Minibinder variants against an Alcanivorax heme NO-binding domain protein

This site on the heme NO-binding domain-containing protein from Alcanivorax posed a mixed chemical problem. A binder had to fit a hydrophobic surface rich in leucine, isoleucine, valine and methionine, while offering partners to the polar and charged groups around it. All structures and binding outcomes described here came from computational prediction, and none was measured.

Target sequence: MHGVIVSNFKTYLDEFLGADAWGDVIAGAGLDGKTYLPVALYPDAEMEALLEAAVNATGLRREDLLADFGEWVIGPLVRMYQAMIPADWGTQALLLNMQTIHERVLKLKDPAASAPNIQVRQCGEDTLEIHYLSHRNMAPMILGAVKGLAEHFQETAQLLAAEEIAAEDGTQSGECRFLFQLHSQCLANQDVG

Starting binder, with 63 residues and three helices: QSAFEAEVYNLYKEVLEEIREEIGDEEEVKKMERPLYFAVHMFFFFFAGFGSDEEERLLQRPQ

Folding the sequences together gives this model.
């Protein structure tokens, strides 16, 4: 797990639950004294323990916590780099271009690489399919991130379908498919401020 | 944070050079430079951050 995810989760928890939240969550996970550097890699089990501790502290479902975190984290990233985003891009253009970059990175790093763990495909003029396959089981972050992007671009993202795909042996596969429809909201000037 | 920005910048340069070699049109490449830098940041966070261990390890490999 890239430390940038865990360090943002710390900031999210402190903002959502108050200044002592991280201390309580890291203690509840059995990770007292642990520090997460954004560039470093950490065991996935540490993030899972932190998620479990946050679930226990909030009483939220894991899925709802992940979706809320995904929505929270995406806004600051997009705002930070707003000037680099072409003015005619919305959520759909952004996600499809990220798909293209993802494919280029995999080809560059491993020319024989299999399909990416997250794939974005256009299914219609305003319709996207997002396919998630990962043992991390963090697909609900995608739901939150799409909602946060749509809010940033003054769009509405409607979830048309969500499918969780079980493994053949009945165990959790980590495979999900989401179908989103994106609509521009009213194009009149938005509230100032 | 500076170490993270350096990692992102190194990946951005590698991808930009691949695009330059493929396209060969410097005016078209210049139009892509800023959107590409943003997209690489979003890629690190969105796909490599919560995607899979395999893809994270690929990002650490030298070319």
């Amino acid at each position: 797990m890239h430390g940038v995810i865990v360090s943002n989760f710390k900031t999210y928890l402190d903002e959502f639950l108050g200044a002592d939240a991280w201390g309580d969550v890291i203690a509840g996970a059995g990770l007292d004294g642990k520090t997460y550097l954004p560039v470093a890699l950490y065991p996935d089990a540490e993030m899972e323990a932190l998620l479990e501790a946050a679930v226990n502290a909030t009483g939220l479902r894991r899925e709802d916590l992940l979706a809320d975190f995904g929505e929270w984290v995406i806004g600051p990233l997009v705002r930070m780099y707003q000037a680099m985003i072409p003015a005619d891009w919305g959520t759909q253009a952004l996600l499809l271009n990220m798909q293209t970059i993802h494919e280029r990175v995999l080809k560059l790093k491993d020319p024989a690489a299999s399909a990416p763990n997250i794939q974005v495909r256009q299914c219609g003029e305003d319709t996207l399919e997002i396919h998630y396959l990962s043992h991390r089981n963090m697909a609900p972050m995608i739901l939150g991130a799409v909602k946060g992007l749509a809010e940033h671009f003054q769009e509405t993202a409607q979830l048309l379908a969500a499918e969780e795909i079980a493994a053949e042996d009945g165990t959790q596969s980590g495979e999900c498919r989401f179908l989103f429809q994106l609509h521009s909201q009213c194009l009149a000037n938005q509230d100032v401020g | 944070q500076s170490a993270f920005e350096a990692e992102v910048y190194n990946l951005y340069k590698e991808v930009l050079e691949e695009i330059r070699e493929e396209i060969g049109d410097e005016e078209e490449v210049k139009k892509m430079e800023r959107p590409l830098y943003f997209a690489v940041h979003m890629f690190f966070f969105f796909f490599a951050g919560f995607g899979s261990d395999e893809e994270e390890r690929l990002l650490q490999r030298p070319q």

Each variant was made from, and compared with, the parent sequence, meaning the best design up to that point.

1. E14Y was predicted to be damaging. Glu14, in the binder's first helix, had rested against target Leu108 and formed a salt bridge with Lys109. The variant could not be placed reliably on the target, but losing the charge pair to a neutral tyrosine was a plausible cause.

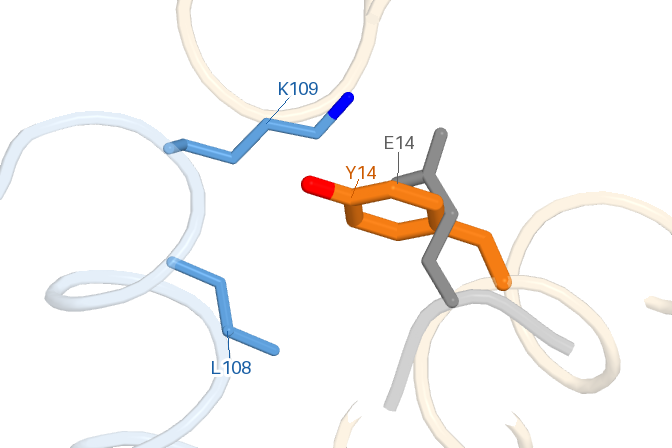
E14Y beside target Leu108 and Lys109, with the old side chain in gray, the new one in orange and target residues in blue. These views use one predicted model apiece and draw its polar contacts as dashes; only those that persist from model to model count as bonds in the text.

2. E14F+F38V+H41D was inferior by the score. In the binder's second helix, Phe38 had contacted target Tyr81, Met84, Ile85 and Leu94, while binder His41 hydrogen-bonded to target Tyr81. The mutations shrank a hydrophobic side chain, introduced an acid nearby and removed the charge of binder Glu14. No dependable structure emerged, and their effects could not be separated.

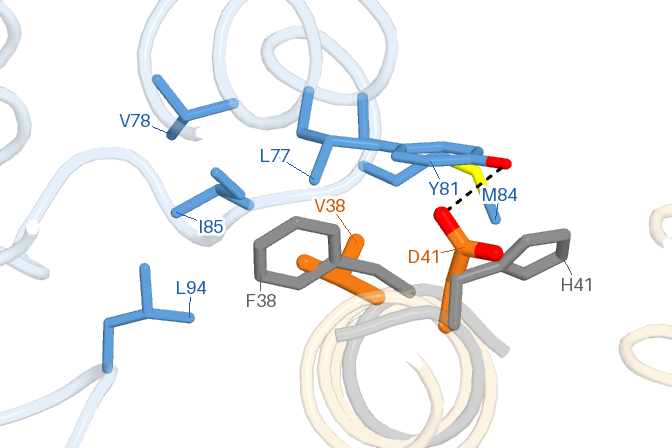
F38V and H41D near target Tyr81, Met84, Ile85 and Leu94.

3. Q60T was predicted to be tolerated, and the parent sequence was kept. Gln60, in the binder's third helix, had leaned on target Leu41, whereas threonine only grazed that residue and His2. The original contact therefore seemed to contribute little.

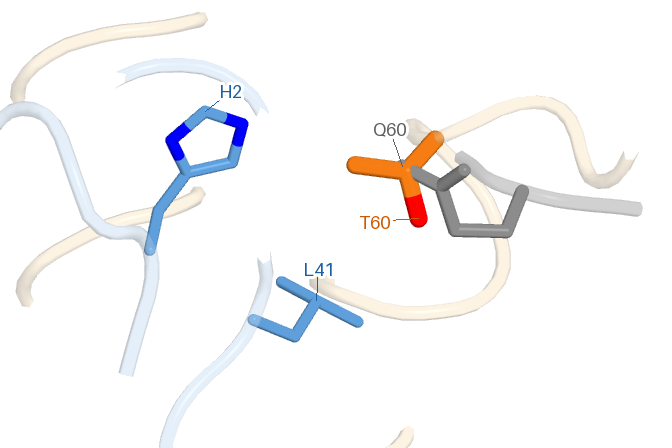
Q60T beside target His2 and Leu41.

4. F50Y made the design less likely to bind, by the model. Binder Phe50, near the end of the second helix, had sat among target Ile118, Tyr132, Met138, Met141 and Ile142. Burying a hydroxyl in such nonpolar surroundings may have been costly, although the variant's placement was too uncertain to show this.

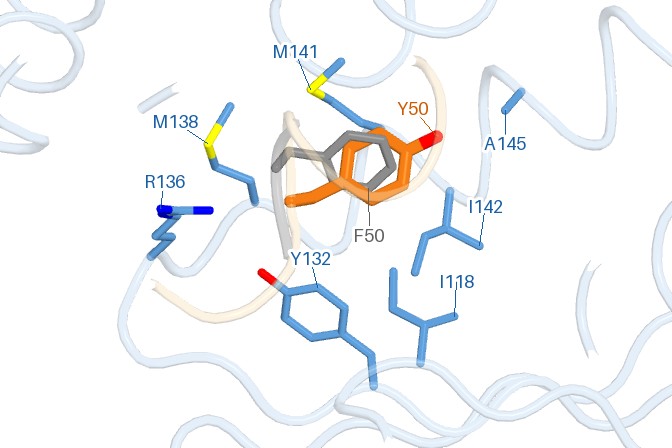
F50Y among target Ile118, Tyr132, Met138, Met141 and Ile142.

5. F43L was far superior by the score and became the parent sequence. In the binder's second helix, leucine kept phenylalanine's contacts with target His102 and Val105 and added Met98. Elsewhere, binder Glu18 reached target Arg104 and the backbone of binder Ala48 hydrogen-bonded to target Arg136, while binder Phe50 lost target Met138. A smaller side chain that was still hydrophobic may have let the helix seat more comfortably.

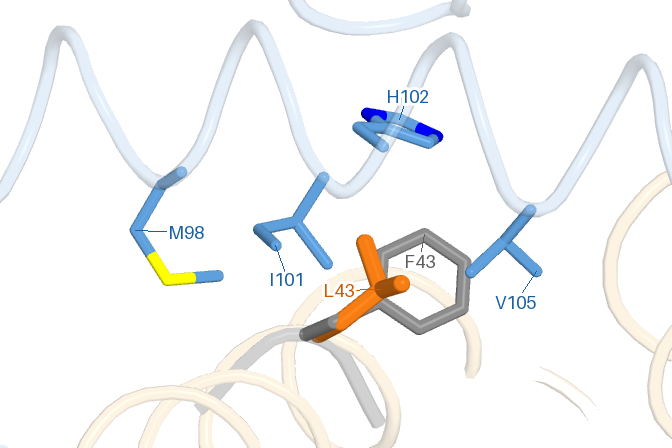
F43L with target Met98, Ile101, His102 and Val105.

6. A3L+F38Y+L58Y was predicted to be severely damaging. Binder Ala3 had only brushed target Val39, binder Phe38 had nestled among target Val78, Tyr81, Ile85 and Leu94, and binder Leu58 had lain against target Lys109 and Asp110. All three side chains grew, and no trustworthy complex resulted. A hydroxyl may have suited the greasy surroundings of position 38 poorly, but that mutation was not isolated.

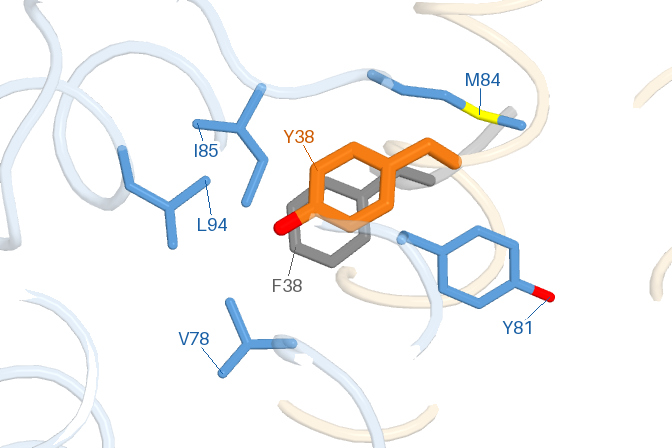
F38Y among target Val78, Tyr81, Met84, Ile85 and Leu94.

7. L11F+F38Y+S52A was far less likely to bind, by the model. Besides altering Phe38, it enlarged binder Leu11, which had touched target Val105, and removed the hydroxyl of binder Ser52, a loop residue hydrogen-bonded to target Asn117. The new contacts could not be determined. Sharing F38Y with the previous variant cast suspicion on the tyrosine without proving it responsible.

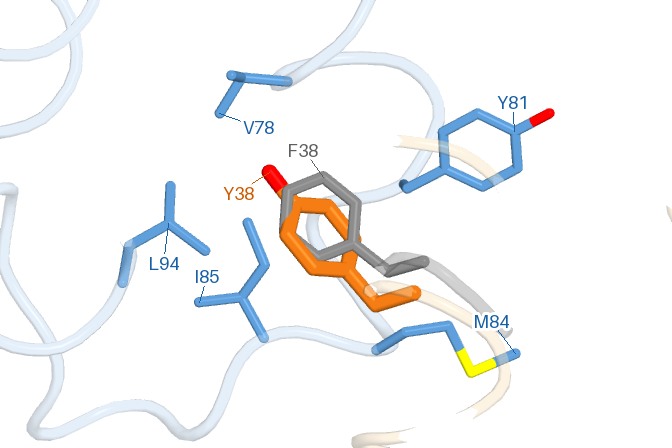
F38Y with neighbouring target residues, including Tyr81, Ile85 and Leu94.

8. L36I was inferior by the score. Leu36, in the binder's second helix, had packed against target Ile101, which isoleucine scarcely reached. Binder Glu18 also lost its packing against target Arg104, although binder Leu59 gained target Val105. Since the two side chains are isomers, shape probably mattered, with isoleucine branching too close to the backbone to cover the same surface.

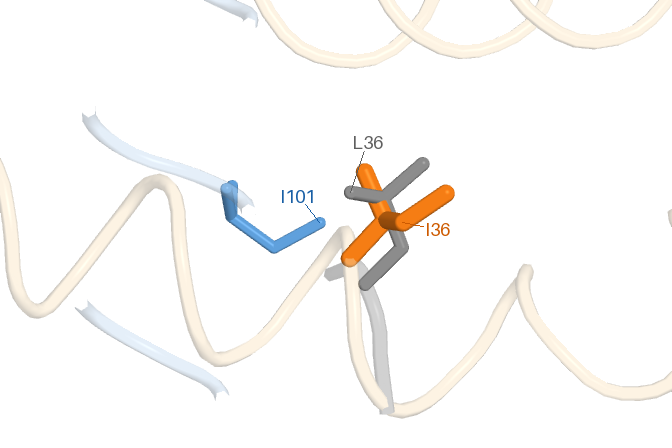
L36I beside target Ile101.

9. E55L was predicted to be damaging. Glu55, in the binder's third helix, had hydrogen-bonded to target His102 and the backbone of Asn117, and had also touched Leu106. Leucine merely rested on His102. Nonpolar contact apparently could not replace the carboxylate's hydrogen bonds.

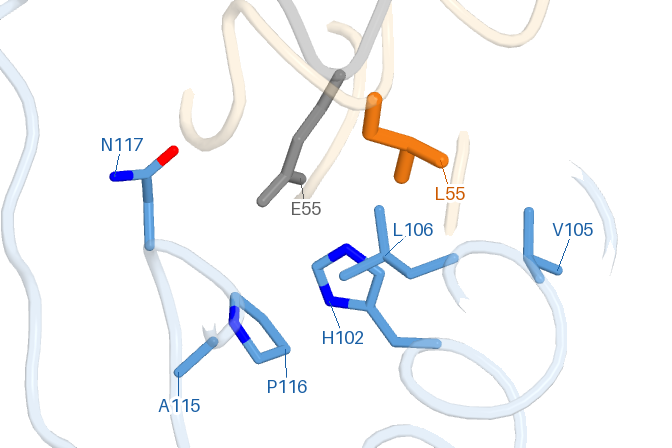
E55L near target His102, Leu106 and Asn117.

10. F38M+H41W+E56Q was far inferior by the score. Binder Phe38 and His41 had both met target Tyr81. In the third helix, binder Glu56 had formed a salt bridge with target Arg136 and hydrogen bonds to the backbone of Met1 and His2. The lost ring, the bulky tryptophan or the neutralized charge could each have contributed, and no reliable model of the complex was available to distinguish them.

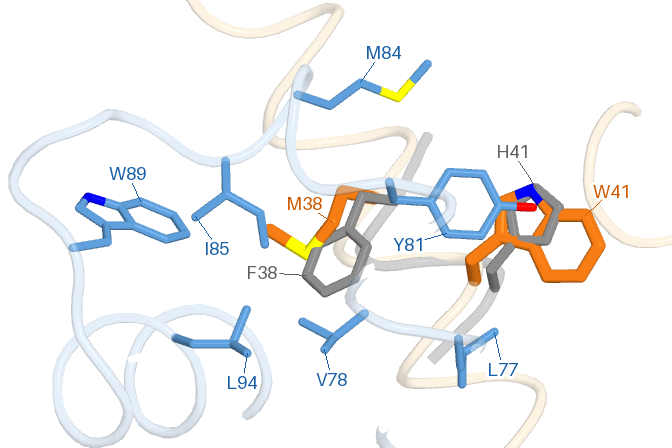
F38M and H41W near target Leu77, Val78, Tyr81 and Leu94.

11. E18D was predicted to be advantageous and joined F43L in the parent sequence. Like glutamate, aspartate in the binder's first helix formed a salt bridge with target Arg104 and touched Leu108, though it no longer packed along the arginine. Binder Glu14 and Phe50 regained target Leu108 and Met138, respectively, while binder Ala48 lost its hydrogen bond. The shorter acid may have held the same charge pair with less flexibility to give up.

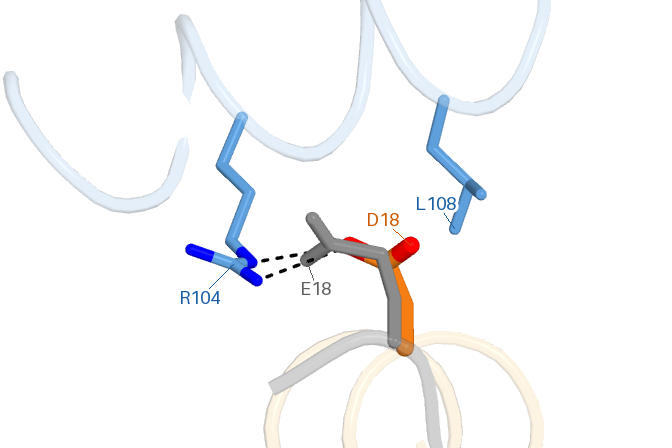
E18D beside target Arg104 and Leu108.

12. E22Y+P35L+Y37L left the design far less likely to bind, by the model. Binder Glu22 had offered another salt bridge to target Arg104. Early in the second helix, binder Pro35 had met target Pro86, and binder Tyr37 had covered target Tyr81 and Met84. The variant found no convincing bound arrangement, so lost charge and altered packing both remained possible causes.

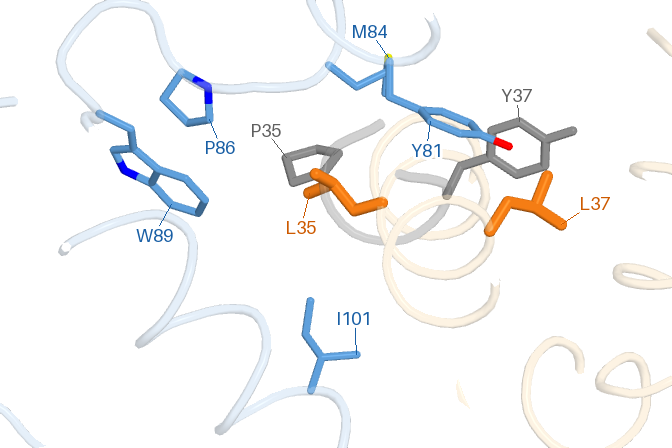
P35L and Y37L near target Tyr81, Met84 and Pro86.

13. F47V was inferior by the score. Phe47, in the binder's second helix, had reached target Met98, His102 and Ile118, while valine made only glancing contact with His102 and Arg136. Binder Ala39 also lost target Met98. Removing the ring probably left space unfilled, which new contacts from binder Pro35 and Phe38 to target Trp89 did not offset.

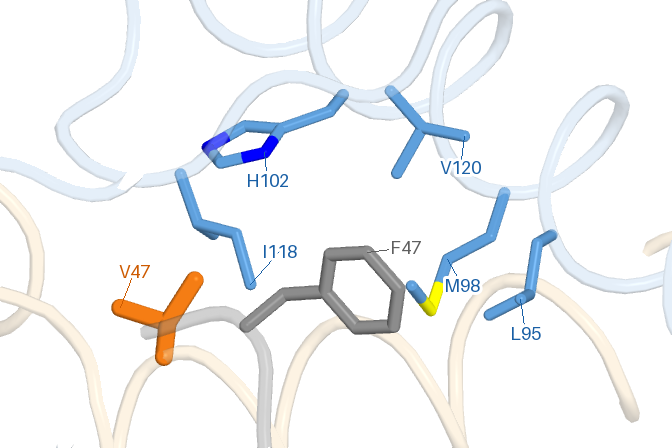
F47V with target Met98, His102 and Ile118.

14. G49A was predicted to be severely damaging. Near the end of the binder's second helix, alanine kept glycine's backbone hydrogen bond to target Arg136 and added contacts with Ile5 and Met141. Its neighbours gained contacts too, but binder Phe4 and Glu7 lost target His2, and binder Phe38 lost target Val78. These exchanges did not explain so large a penalty; the methyl group may have strained a close fit or a backbone shape suited to glycine.

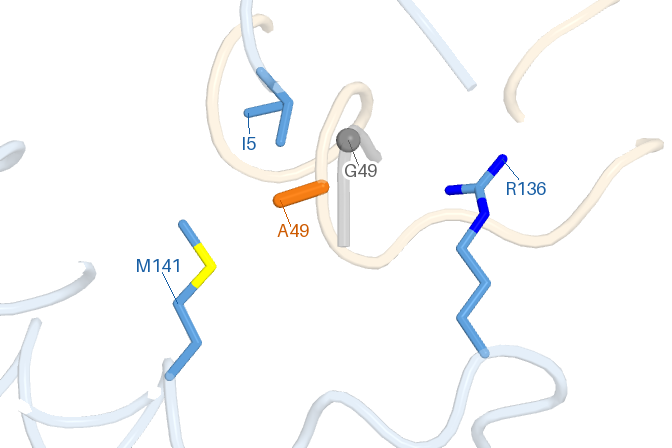
G49A among target Ile5, Arg136 and Met141.

15. A39V+F44Y+F47V was more likely to bind, by the model, and all three second-helix mutations entered the parent sequence. Binder Val39 kept alanine's contacts with target Met98 and Ile101 and added Trp89 and Asn97. Binder Tyr44 lay against target His2, as phenylalanine had, and binder Val47 exchanged the ring's packing for a backbone hydrogen bond to target Arg136. Because F47V alone had been damaging, one or both companions apparently compensated. The added packing at position 39 was a plausible but untested explanation.

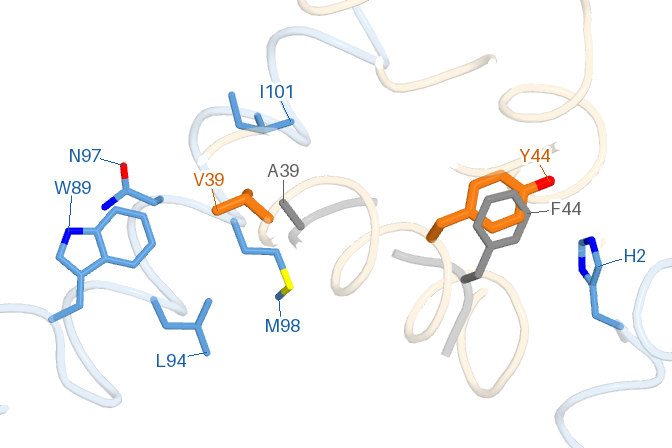
A39V and F44Y with target His2, Trp89, Asn97, Met98 and Ile101.

16. F4L was about equal by the score and was not carried forward. At the start of the binder's first helix, phenylalanine had touched target His2 and Val4, whereas leucine touched target Val4 and Val39. Binder Glu5 and Glu7 lost hydrogen bonds, while binder Tyr44 gained one to target His2. Either hydrophobic side chain seemed adequate here.

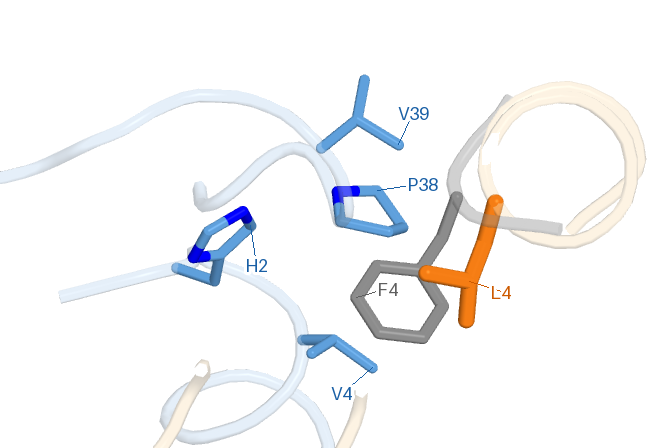
F4L near target His2, Val4, Pro38 and Val39.

17. E55F was inferior by the score. The ring settled against target Val105, giving up the hydrogen bonds from binder Glu55 to target His102 and Asn117. As with leucine, a hydrophobic replacement probably left those polar groups without a suitable partner.

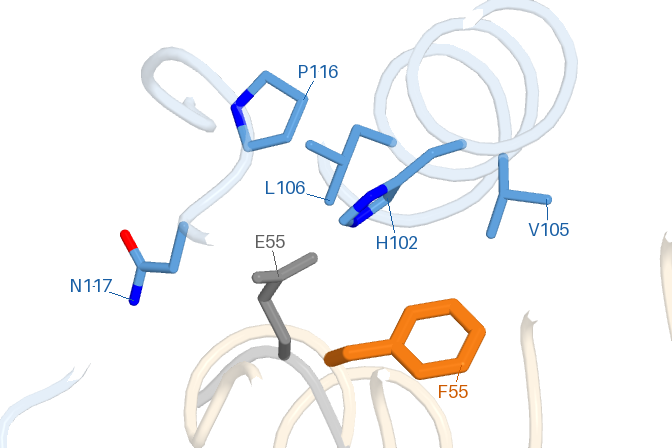
E55F beside target His102, Val105 and Asn117.

The best design overall was variant 15, which carried E18D+A39V+F43L+F44Y+F47V. By the model it was far more likely to bind than the starting binder, and its interface was predicted with confidence.

Final sequence: QSAFEAEVYNLYKEVLEDIREEIGDEEEVKKMERPLYFVVHMLYFFVAGFGSDEEERLLQRPQ

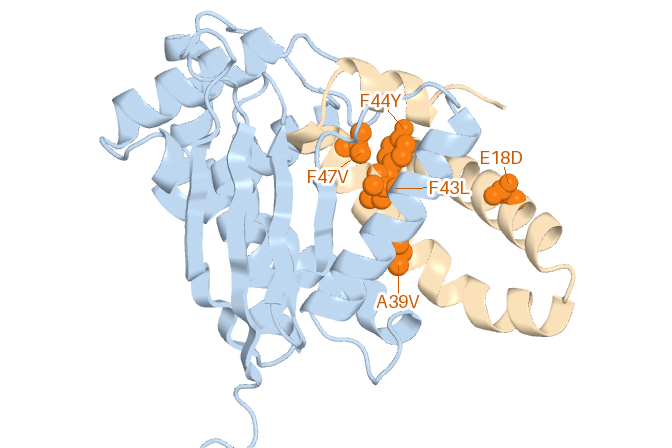
The whole final complex, with the target in pale blue, the binder in pale orange and the side chains that differ from the start as orange spheres.

The predictions favored a binder whose second helix carried the hydrophobic interface, through Leu36, Phe38, Val39, Met42, Leu43, Phe45, Phe46 and Phe50. Fit appeared to matter more than bulk: leucine was preferred to phenylalanine at 43 and to isoleucine at 36, and glycine was strongly preferred to alanine at 49. Valine at 47 was favored only alongside Val39 and Tyr44.

Around this core, the predictions favored binder acids: Glu14 facing target Lys109, Asp18 and Glu22 facing target Arg104, and Glu55 bridging target His102 and Asn117. Binder Glu56 paired with target Arg136, although neither it nor Glu22 was tested alone. Binder positions 4 and 60 tolerated the conservative changes tried. The changes to avoid in the binder, by the model, were an aromatic residue at 14, a hydrophobic residue at 55, a hydroxyl on the ring at 50 and added bulk at 49. Replacing Phe38 also looked unfavorable, though that evidence came only from combined mutations.